# Reading a minibinder interface: a DUF7336 protein

The target is a DUF7336 domain-containing protein from Eubacteriales.

Target sequence: MKVYVITSGEYSDYCIRTVALSREKAELICAMLNSEKRYYCDVATIEEYDTDELQCDANEDVGLCYEAAFNYKTLKNIYFDEPFYSFARNEIKREISGHGYEILIAATFPKDMPQEKARKIMKDRVSKWKAEQEGL

Starting minibinder: QSLIDIMIEKVSKIKDPQMRLILLNQINDDVDSIEDMEKIKDAVIKVGEENGVDGSGYVKRITRRIERIKAS

Structure prediction before any mutation:
């Protein structure tokens, strides 16, 4: 099976943006990232790997992913899941669910980052993102 | 044989159970049907039980996704 790793940056700035399981999806994500690129953003590219060659242990590109939801109007936390091991993710969006709009966020952090620090960073991102959506 | 069945079968050949869980979670992001999400959830549970690895976070994530689709 092949996996497609979307990366950006070089040397010490190299990072994994996300992983896709089809080249078509990887190309769509890569094109989307590059179409939204600002002057200071690195170009996203695709690296292909065969899963038969993956080794078990400490993949340095694996981190702890946190997922959370917040009420859009109040920013009250609806849920904040326990982290799970994942390739890099960075997603924040508004979605209608249940009785109103929610802000959904997923982010992957280094395995050794304290959970309280990662959770605070995510809360701060949500507040900043909402202000940006509202032109503040 | 569905595409999801083929992908789950290929993942099952990976030696590292933790990597199997990570990849099953990524496959779940690529599917759109509740039927496929249920198959992936069952595969995650099986890996966790057979190999003594903690898959509970992945199960919770997949379950929430299914519930959101059903409620929308």
């Amino acid at each position: 099976m092949k996996v497609y790793v979307i990366t950006s940056g070089e040397y010490s700035d190299y990072c994994i943006r996300t992983v896709a399981l089809s080249r078509e999806k990887a190309e769509l994500i890569c094109a989307m990232l590059n179409s939204e690129k600002r002057y200071y953003c690195d170009v996203a590219t695709i690296e292909e790997y065969d899963t038969d060659e993956l080794q078990c242990d400490a993949n340095e590109d694996v981190g702890l992913c946190y997922e959370a939801a917040f009420n859009y109007k109040t920013l009250k936390n609806i849920y904040f899941d326990e982290p799970f091991y994942s390739f890099a993710r960075n997603e924040i969006k508004r979605e209608i669910s249940g009785h109103g709009y929610e802000i959904l966020i997923a982010a992957t952090f280094p395995k050794d980052m304290p959970q309280e620090k990662a959770r605070k960073i995510m809360k701060d991102r949500v507040s900043k993102w909402k202000a940006e959506q509202e032109g503040l | 044989q569905s595409l999801i069945d083929i992908m789950i079968e290929k993942v099952s050949k990976i030696k590292d159970p933790q990597m199997r869980l990570i990849l099953l979670n990524q496959i779940n992001d690529d599917v759109d049907s509740i039927e496929d999400m249920e198959k992936i959830k069952d595969a995650v549970i099986k890996v966790g039980e057979e190999n003594g690895v903690d898959g509970s976070g992945y199960v919770k994530r997949i379950t929430r996704r299914i519930e959101r689709i059903k409620a929308s």

Every structure and binding outcome here is computed rather than measured.

## Helix 2 and the start of helix 4

The binder's loop residue Asp16 grazes target Gln55 and Cys56, while its Asp30, in helix 2, has no lasting contact. How does the mutant Asp16Asn/Asp30Gln compare with the template, the best design so far?

Result: It ranks lower and is discarded. Gln30 hydrogen-bonds to the target's Val19 backbone, and Asn16 grazes target Leu54 and Cys56. Each substitution removes a negative charge, but their effects cannot be separated here.

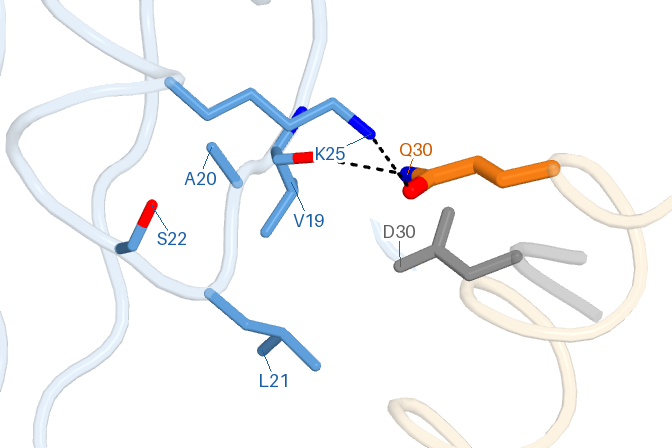
Asp30Gln near target Val19, Ala20 and Leu21, with the old side chain gray, the new one orange and target residues blue. Here and below, any dashes link polar atoms that lie close in one sampled model; the text follows the consensus of the predictions, so the two can differ.

Binder Gly57, in helix 4, has no stable contact with the target. What does Gly57Pro do?

Result: It is predicted to strengthen binding and joins the template. Pro57 rests against target Phe84, and binder Met19 and Ile22 gain contact with target Cys56. Proline probably supplies nonpolar surface while stiffening the backbone.

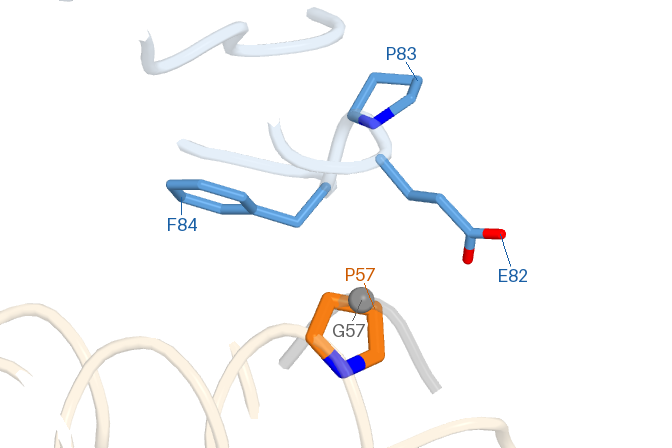
Gly57Pro beside target Glu82, Pro83 and Phe84.

Binder Ile22, in helix 2, sits among target Cys56, Val62, Tyr85, Ser86 and Phe87, whereas Glu50, in helix 3, has no regular partner. How does Ile22Ala/Glu50Asp fare?

Result: The calculation strongly disfavors it and cannot place the binder reliably. Alanine likely leaves a largely hydrophobic pocket underfilled, although Asp50 may contribute.

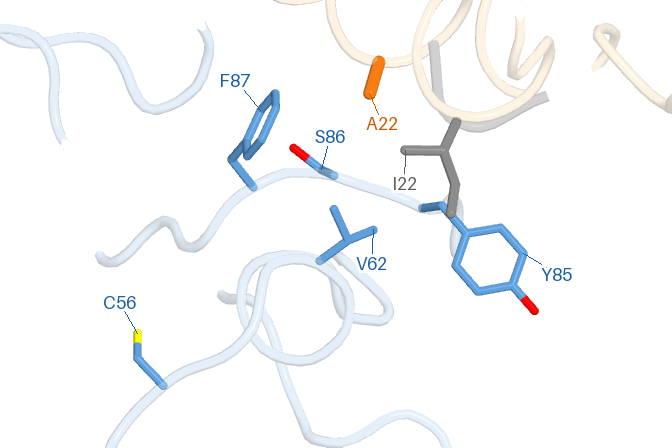
Ile22Ala with target Cys56, Val62, Tyr85 and Phe87.

Binder Met19, in helix 2, lies against target Leu54, Gln55, Cys56 and Phe87. What follows from Met19Tyr?

Result: Predicted affinity is lower. Tyrosine keeps Leu54 and Phe87 but loses Gln55 and Cys56, and binder Ile22 also leaves Cys56. A rigid ring may fit this surface less well than a flexible chain.

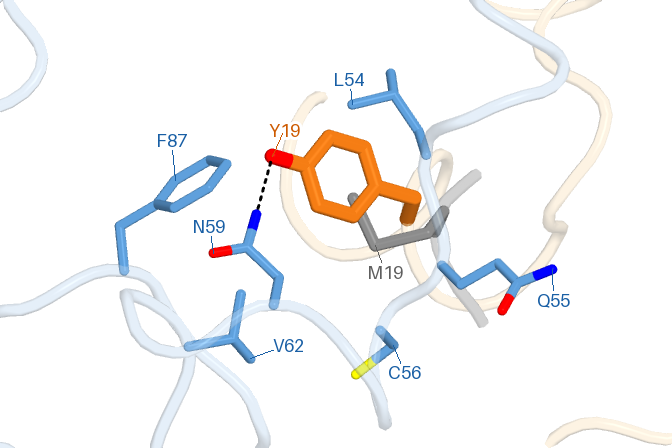
Met19Tyr with target Leu54, Gln55, Cys56 and Phe87.

Binder Leu21, also in helix 2, makes no persistent target contact. What is the effect of Leu21Lys?

Result: The mutant is predicted to bind worse. Lys21 finds no partner either, and the distant salt bridge from binder Lys60 to target Asp81 disappears. Local contacts do not explain this.

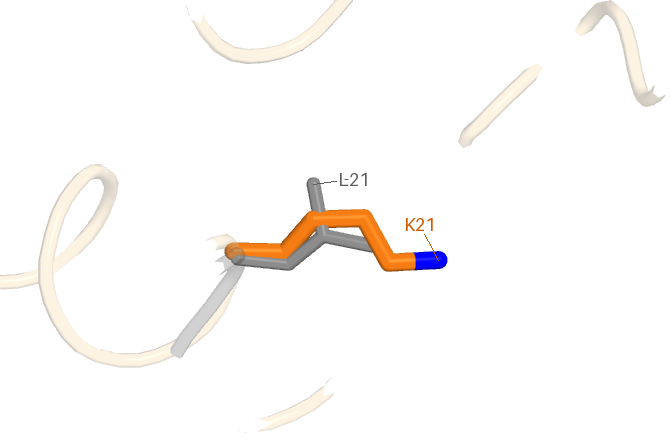
Leu21Lys, with no target residue near enough to draw.

## Contacts around target Leu21, Cys56 and Phe84

In helix 1, binder Lys10 leans on target Met1 and Leu21. How does Lys10Met compare?

Result: It ranks lower. Met10 holds no steady contact, and the binder shifts, parting its Met7 from target Leu21 and its Ile14 from target Thr51. A polar tip may suit this position better.

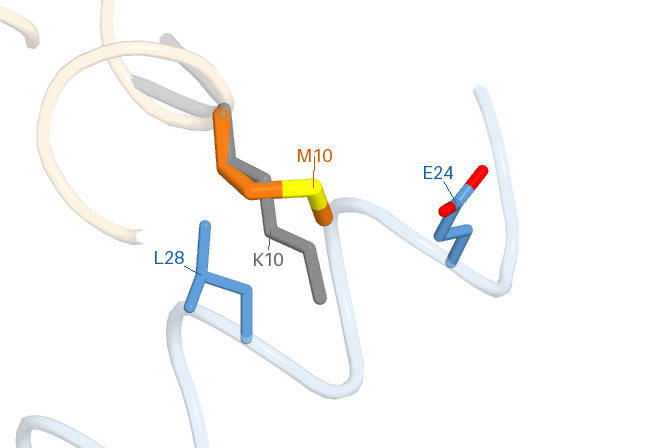
Lys10Met near target Glu24 and Leu28, with the old binder overlaid on the new pose.

In the template, binder Asp16 touches target Gln55 and hydrogen-bonds to the Cys56 backbone. What does Asp16Asn do alone?

Result: It is predicted to weaken binding. Asn16 has no lasting contact, and nearby Met19 loses target Gln55 and Cys56. Aspartate's charged group is probably the better acceptor for that backbone hydrogen bond.

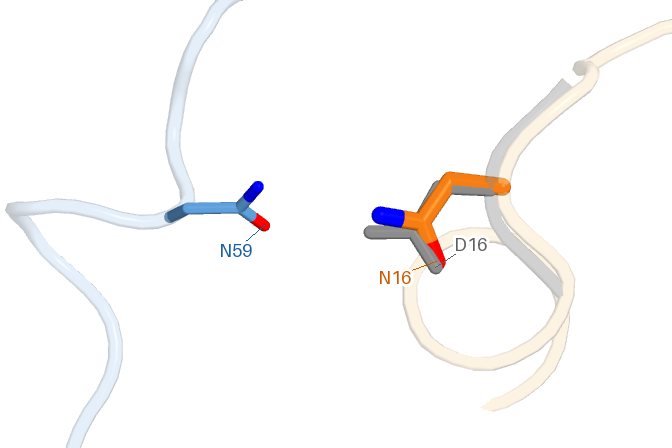
Asp16Asn near target Asn59, with the old binder overlaid on the new pose.

Binder Tyr58, in helix 4, lies against target Phe84 and hydrogen-bonds to the Tyr85 backbone. What happens with Tyr58Met?

Result: The calculation disfavors it. Met58 still reaches Phe84, but the hydrogen bond goes, binder Pro57 trades Phe84 for target Glu82, and binder Lys60 loses its salt bridge. Nonpolar contact seems to replace only part of tyrosine's role.

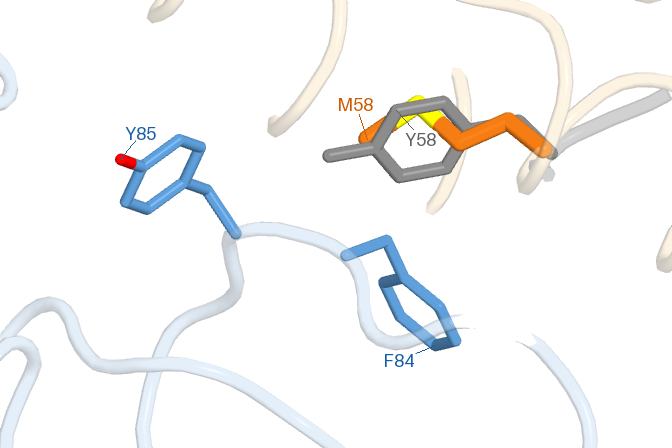
Tyr58Met with target Phe84 and Tyr85.

Binder Met19 spans target Leu54, Gln55, Cys56 and Phe87. How does Met19Leu fare?

Result: Predicted affinity is much lower. Leucine keeps Leu54 and Phe87 and adds target Thr51, but gives up Gln55 and Cys56, as tyrosine did. Binder Asp16 loses Gln55 too. Methionine's unbranched shape appears to matter beyond its hydrophobicity.

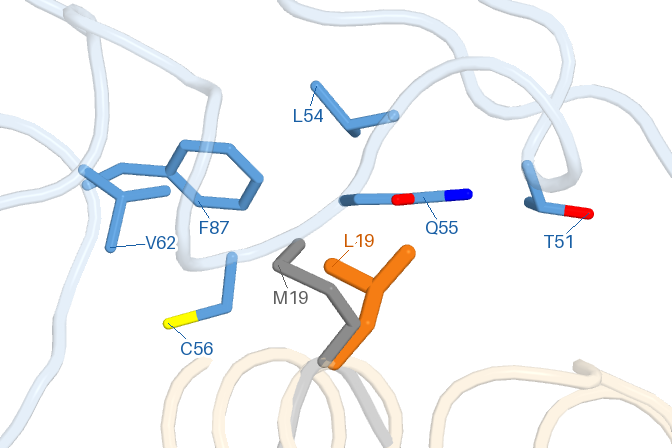
Met19Leu with target Thr51, Leu54, Gln55, Cys56 and Phe87.

Binder Arg61, in helix 4, contacts target Phe84 and forms a salt bridge with Glu67, while sitting near the target's positively charged Arg89. What does Arg61Met do?

Result: It ranks far lower. Met61 still touches Glu67 and Phe84 but cannot form the salt bridge. That attraction apparently outweighs any repulsion from Arg89.

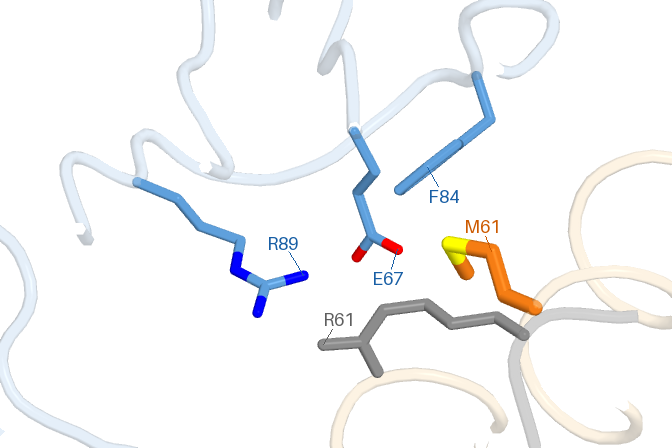
Arg61Met with target Glu67, Phe84 and Arg89.

## Helix 1 and the loop after it

Binder Lys10 contacts target Met1 and Leu21, and the binder's loop residue Ile14 touches target Thr51. How does Lys10Gln/Ile14Leu compare?

Result: It is predicted to bind much better and becomes the template. The binder shifts: Gln10 meets target Ala20 and Lys25 and hydrogen-bonds to the Leu21 backbone, while Leu14 meets target Val19. Binder Leu3 now settles against target Ile29, Met32 and Leu33. This new hydrophobic contact may explain much of the gain, though neither substitution can be credited alone.

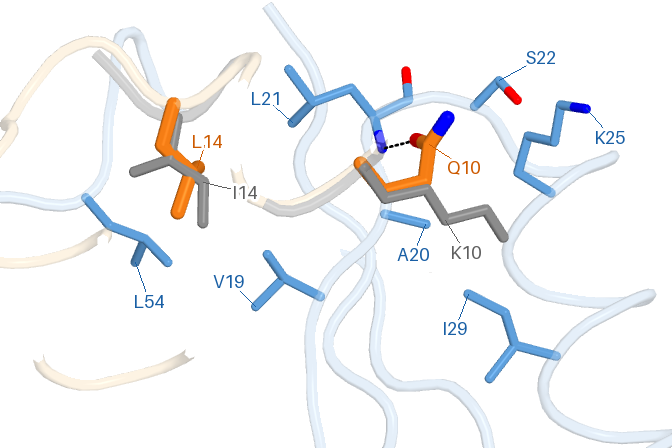
Lys10Gln/Ile14Leu with target Val19, Ala20, Leu21 and Lys25, the old binder overlaid on the new pose.

Binder Asp16 retains its contact with target Gln55 and its hydrogen bond to the Cys56 backbone. What follows from Asp16Leu?

Result: The calculation strongly disfavors it. Leu16 touches target Glu53 instead, the binder moves, and its Leu3 leaves the hydrophobic patch. Leucine's side chain cannot hydrogen-bond, which probably frees the loop and unseats helix 1.

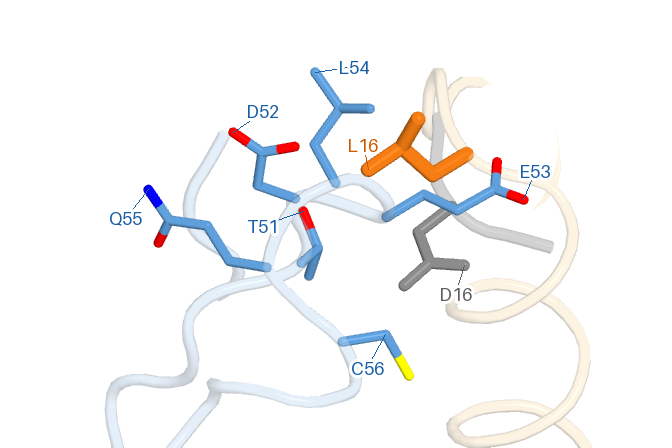
Asp16Leu with target Glu53, Gln55 and Cys56.

Binder Gln10 lies against target Ala20 and Lys25 and bonds to the Leu21 backbone. What is the effect of Gln10Phe?

Result: Predicted affinity falls sharply. In a shifted pose, Phe10 contacts target Val3, Thr51 and Leu54, and binder Leu3 again loses its patch. The bulky ring, lacking a hydrogen-bonding group, seems to draw helix 1 to a less favorable site.

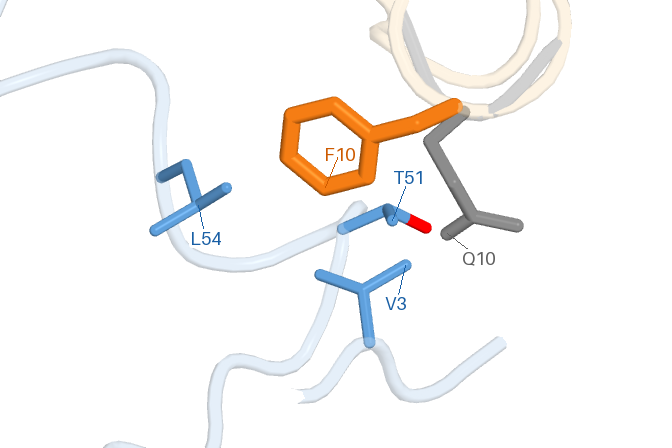
Gln10Phe with target Val3, Thr51 and Leu54, the old binder overlaid on the new pose.

## Helix 4 and the contacts along target residues 16 to 19 and 54 to 56

Binder Arg61 pairs with target Glu67 and touches Phe84, close to Arg89. How does the charge reversal Arg61Glu fare?

Result: It ranks far lower, with no dependable pose. Glutamate could in principle pair with Arg89, but it likely repels Glu67. Together with Arg61Met, this suggests a need for positive charge here.

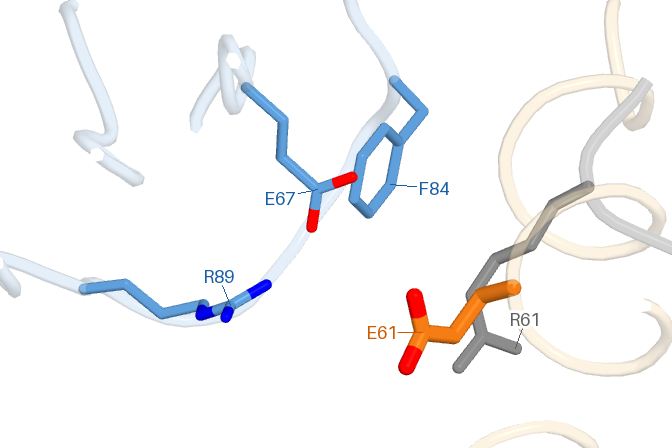
Arg61Glu with target Glu67, Phe84 and Arg89.

Binder Tyr58 still contacts target Phe84 and bonds to the Tyr85 backbone. What does Tyr58Leu do?

Result: It is predicted to weaken binding. Like methionine, leucine keeps Phe84 without the hydrogen bond, pointing again to the value of tyrosine's hydroxyl and perhaps its ring.

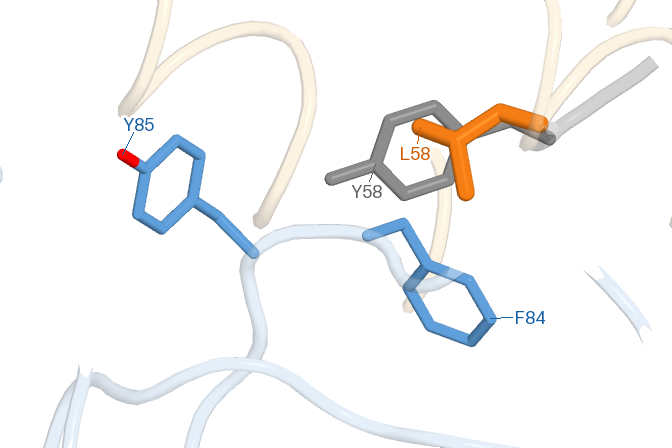
Tyr58Leu with target Phe84 and Tyr85.

Binder Val11, in helix 1, only brushes target Thr18. What happens with Val11Leu?

Result: The mutant is predicted to bind much worse. Leu11 reaches target Val19, but binder Leu14 and Leu23 both lose that residue, and binder Met7 loses target Ile29. The longer side chain probably crowds out its neighbors.

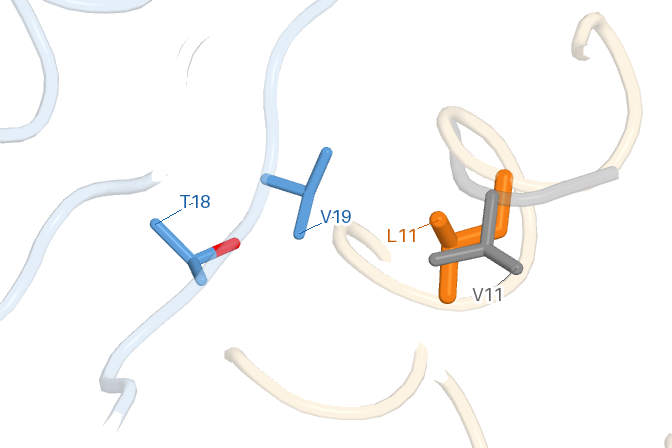
Val11Leu with target Thr18 and Val19.

Binder Arg61 forms a salt bridge with target Glu67. One turn along helix 4, Arg64 forms another with target Asp81 and rests on Tyr79. How does Arg61Lys/Arg64Gln compare?

Result: It ranks lower. Lys61 touches Glu67 and Phe84 without a salt bridge, Gln64 merely grazes Asp81, and binder Arg68 loses its pairing with target Glu102. Arginine's reach and broad charged tip may suit these acids, though the blame cannot be divided between the substitutions.

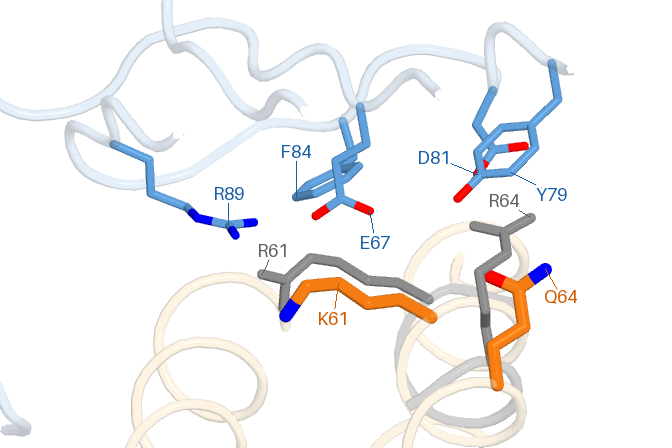
Arg61Lys/Arg64Gln with target Glu67, Tyr79, Asp81 and Phe84.

Binder Gln26, in helix 2, hydrogen-bonds to the target's Ile16 backbone, and Tyr58 engages target Phe84 and the Tyr85 backbone. What follows from Gln26Glu/Tyr58Asn?

Result: The calculation strongly disfavors the pair. Glu26 trades its backbone bond for a salt bridge with target Arg89, while Asn58 bonds to Tyr85 but loses Phe84. The binder shifts, and its Ile6 leaves target Leu28 and Ile29. Either substitution could be responsible, and the new salt bridge evidently does not compensate.

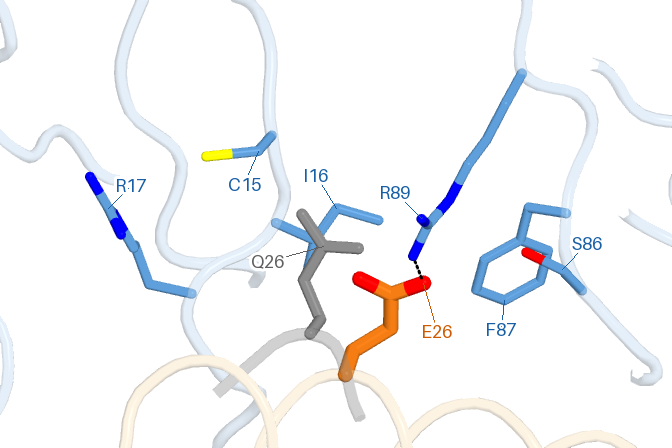
Gln26Glu with target Ile16, Arg17, Phe87 and Arg89.

Binder Asp16 touches target Gln55 and bonds to the Cys56 backbone. What does Asp16Asn do in the template carrying Gln10 and Leu14?

Result: Predicted affinity is much lower. Asn16 bonds to the target's Leu54 backbone instead, and binder Leu3 loses target Ile29, Met32 and Leu33. The penalty is larger than before, perhaps because the loop now helps hold helix 1 on that patch.

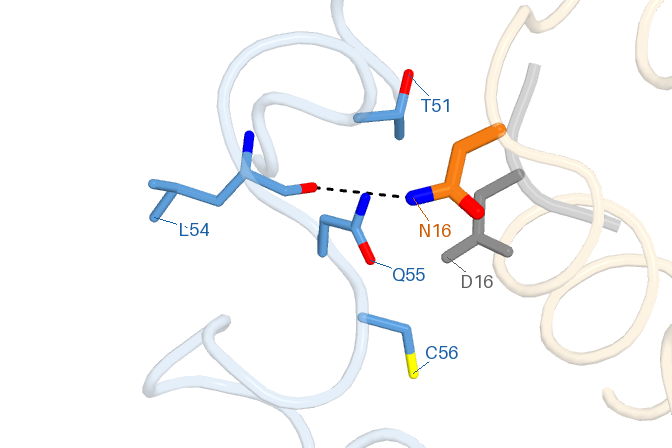
Asp16Asn with target Leu54, Gln55 and Cys56.

## The whole interface

The best design carries Lys10Gln/Ile14Leu/Gly57Pro. It ranks far above the starting binder, and its interface is predicted with confidence.

Final sequence: QSLIDIMIEQVSKLKDPQMRLILLNQINDDVDSIEDMEKIKDAVIKVGEENGVDGSPYVKRITRRIERIKAS

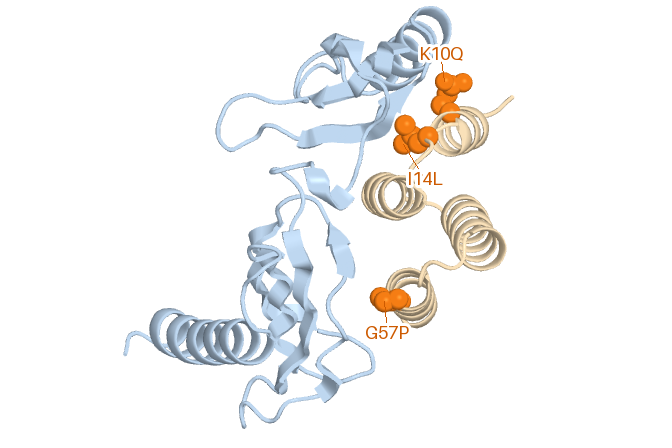
The final complex, with the target pale blue, the binder pale orange and side chains that differ from the start shown as orange spheres.

On binder helix 1, the predictions favor hydrophobic Leu3, Ile6 and Met7 against the target surface around Ile29. They prefer Gln10, bonded to the target's Leu21 backbone, in combination with Leu14 on target Val19, and a compact valine at position 11.

In the loop and helix 2, they favor Asp16 at the target's Cys56 backbone, flexible Met19 along target Leu54 to Cys56, and probably a bulky aliphatic residue at 22, between target Val62, Tyr85 and Phe87. The best model also has binder Gln26 bonded to the target's Ile16 backbone, and binder Asp29 and Asp30 paired with target Arg89 and Arg17, respectively.

On helix 4, they favor proline at 57 and a tyrosine at 58 that both covers target Phe84 and bonds to the Tyr85 backbone. Positive side chains at 60, 61, 64 and 68 meet target Asp81, Glu67 and Glu102, with the clearest support for Arg61.

The predictions disfavor removing the charge at binder position 16 or 61, swapping polar residues at 10 or 58 for purely nonpolar ones, placing leucine or tyrosine at 19, and gaining one contact at the expense of those around it.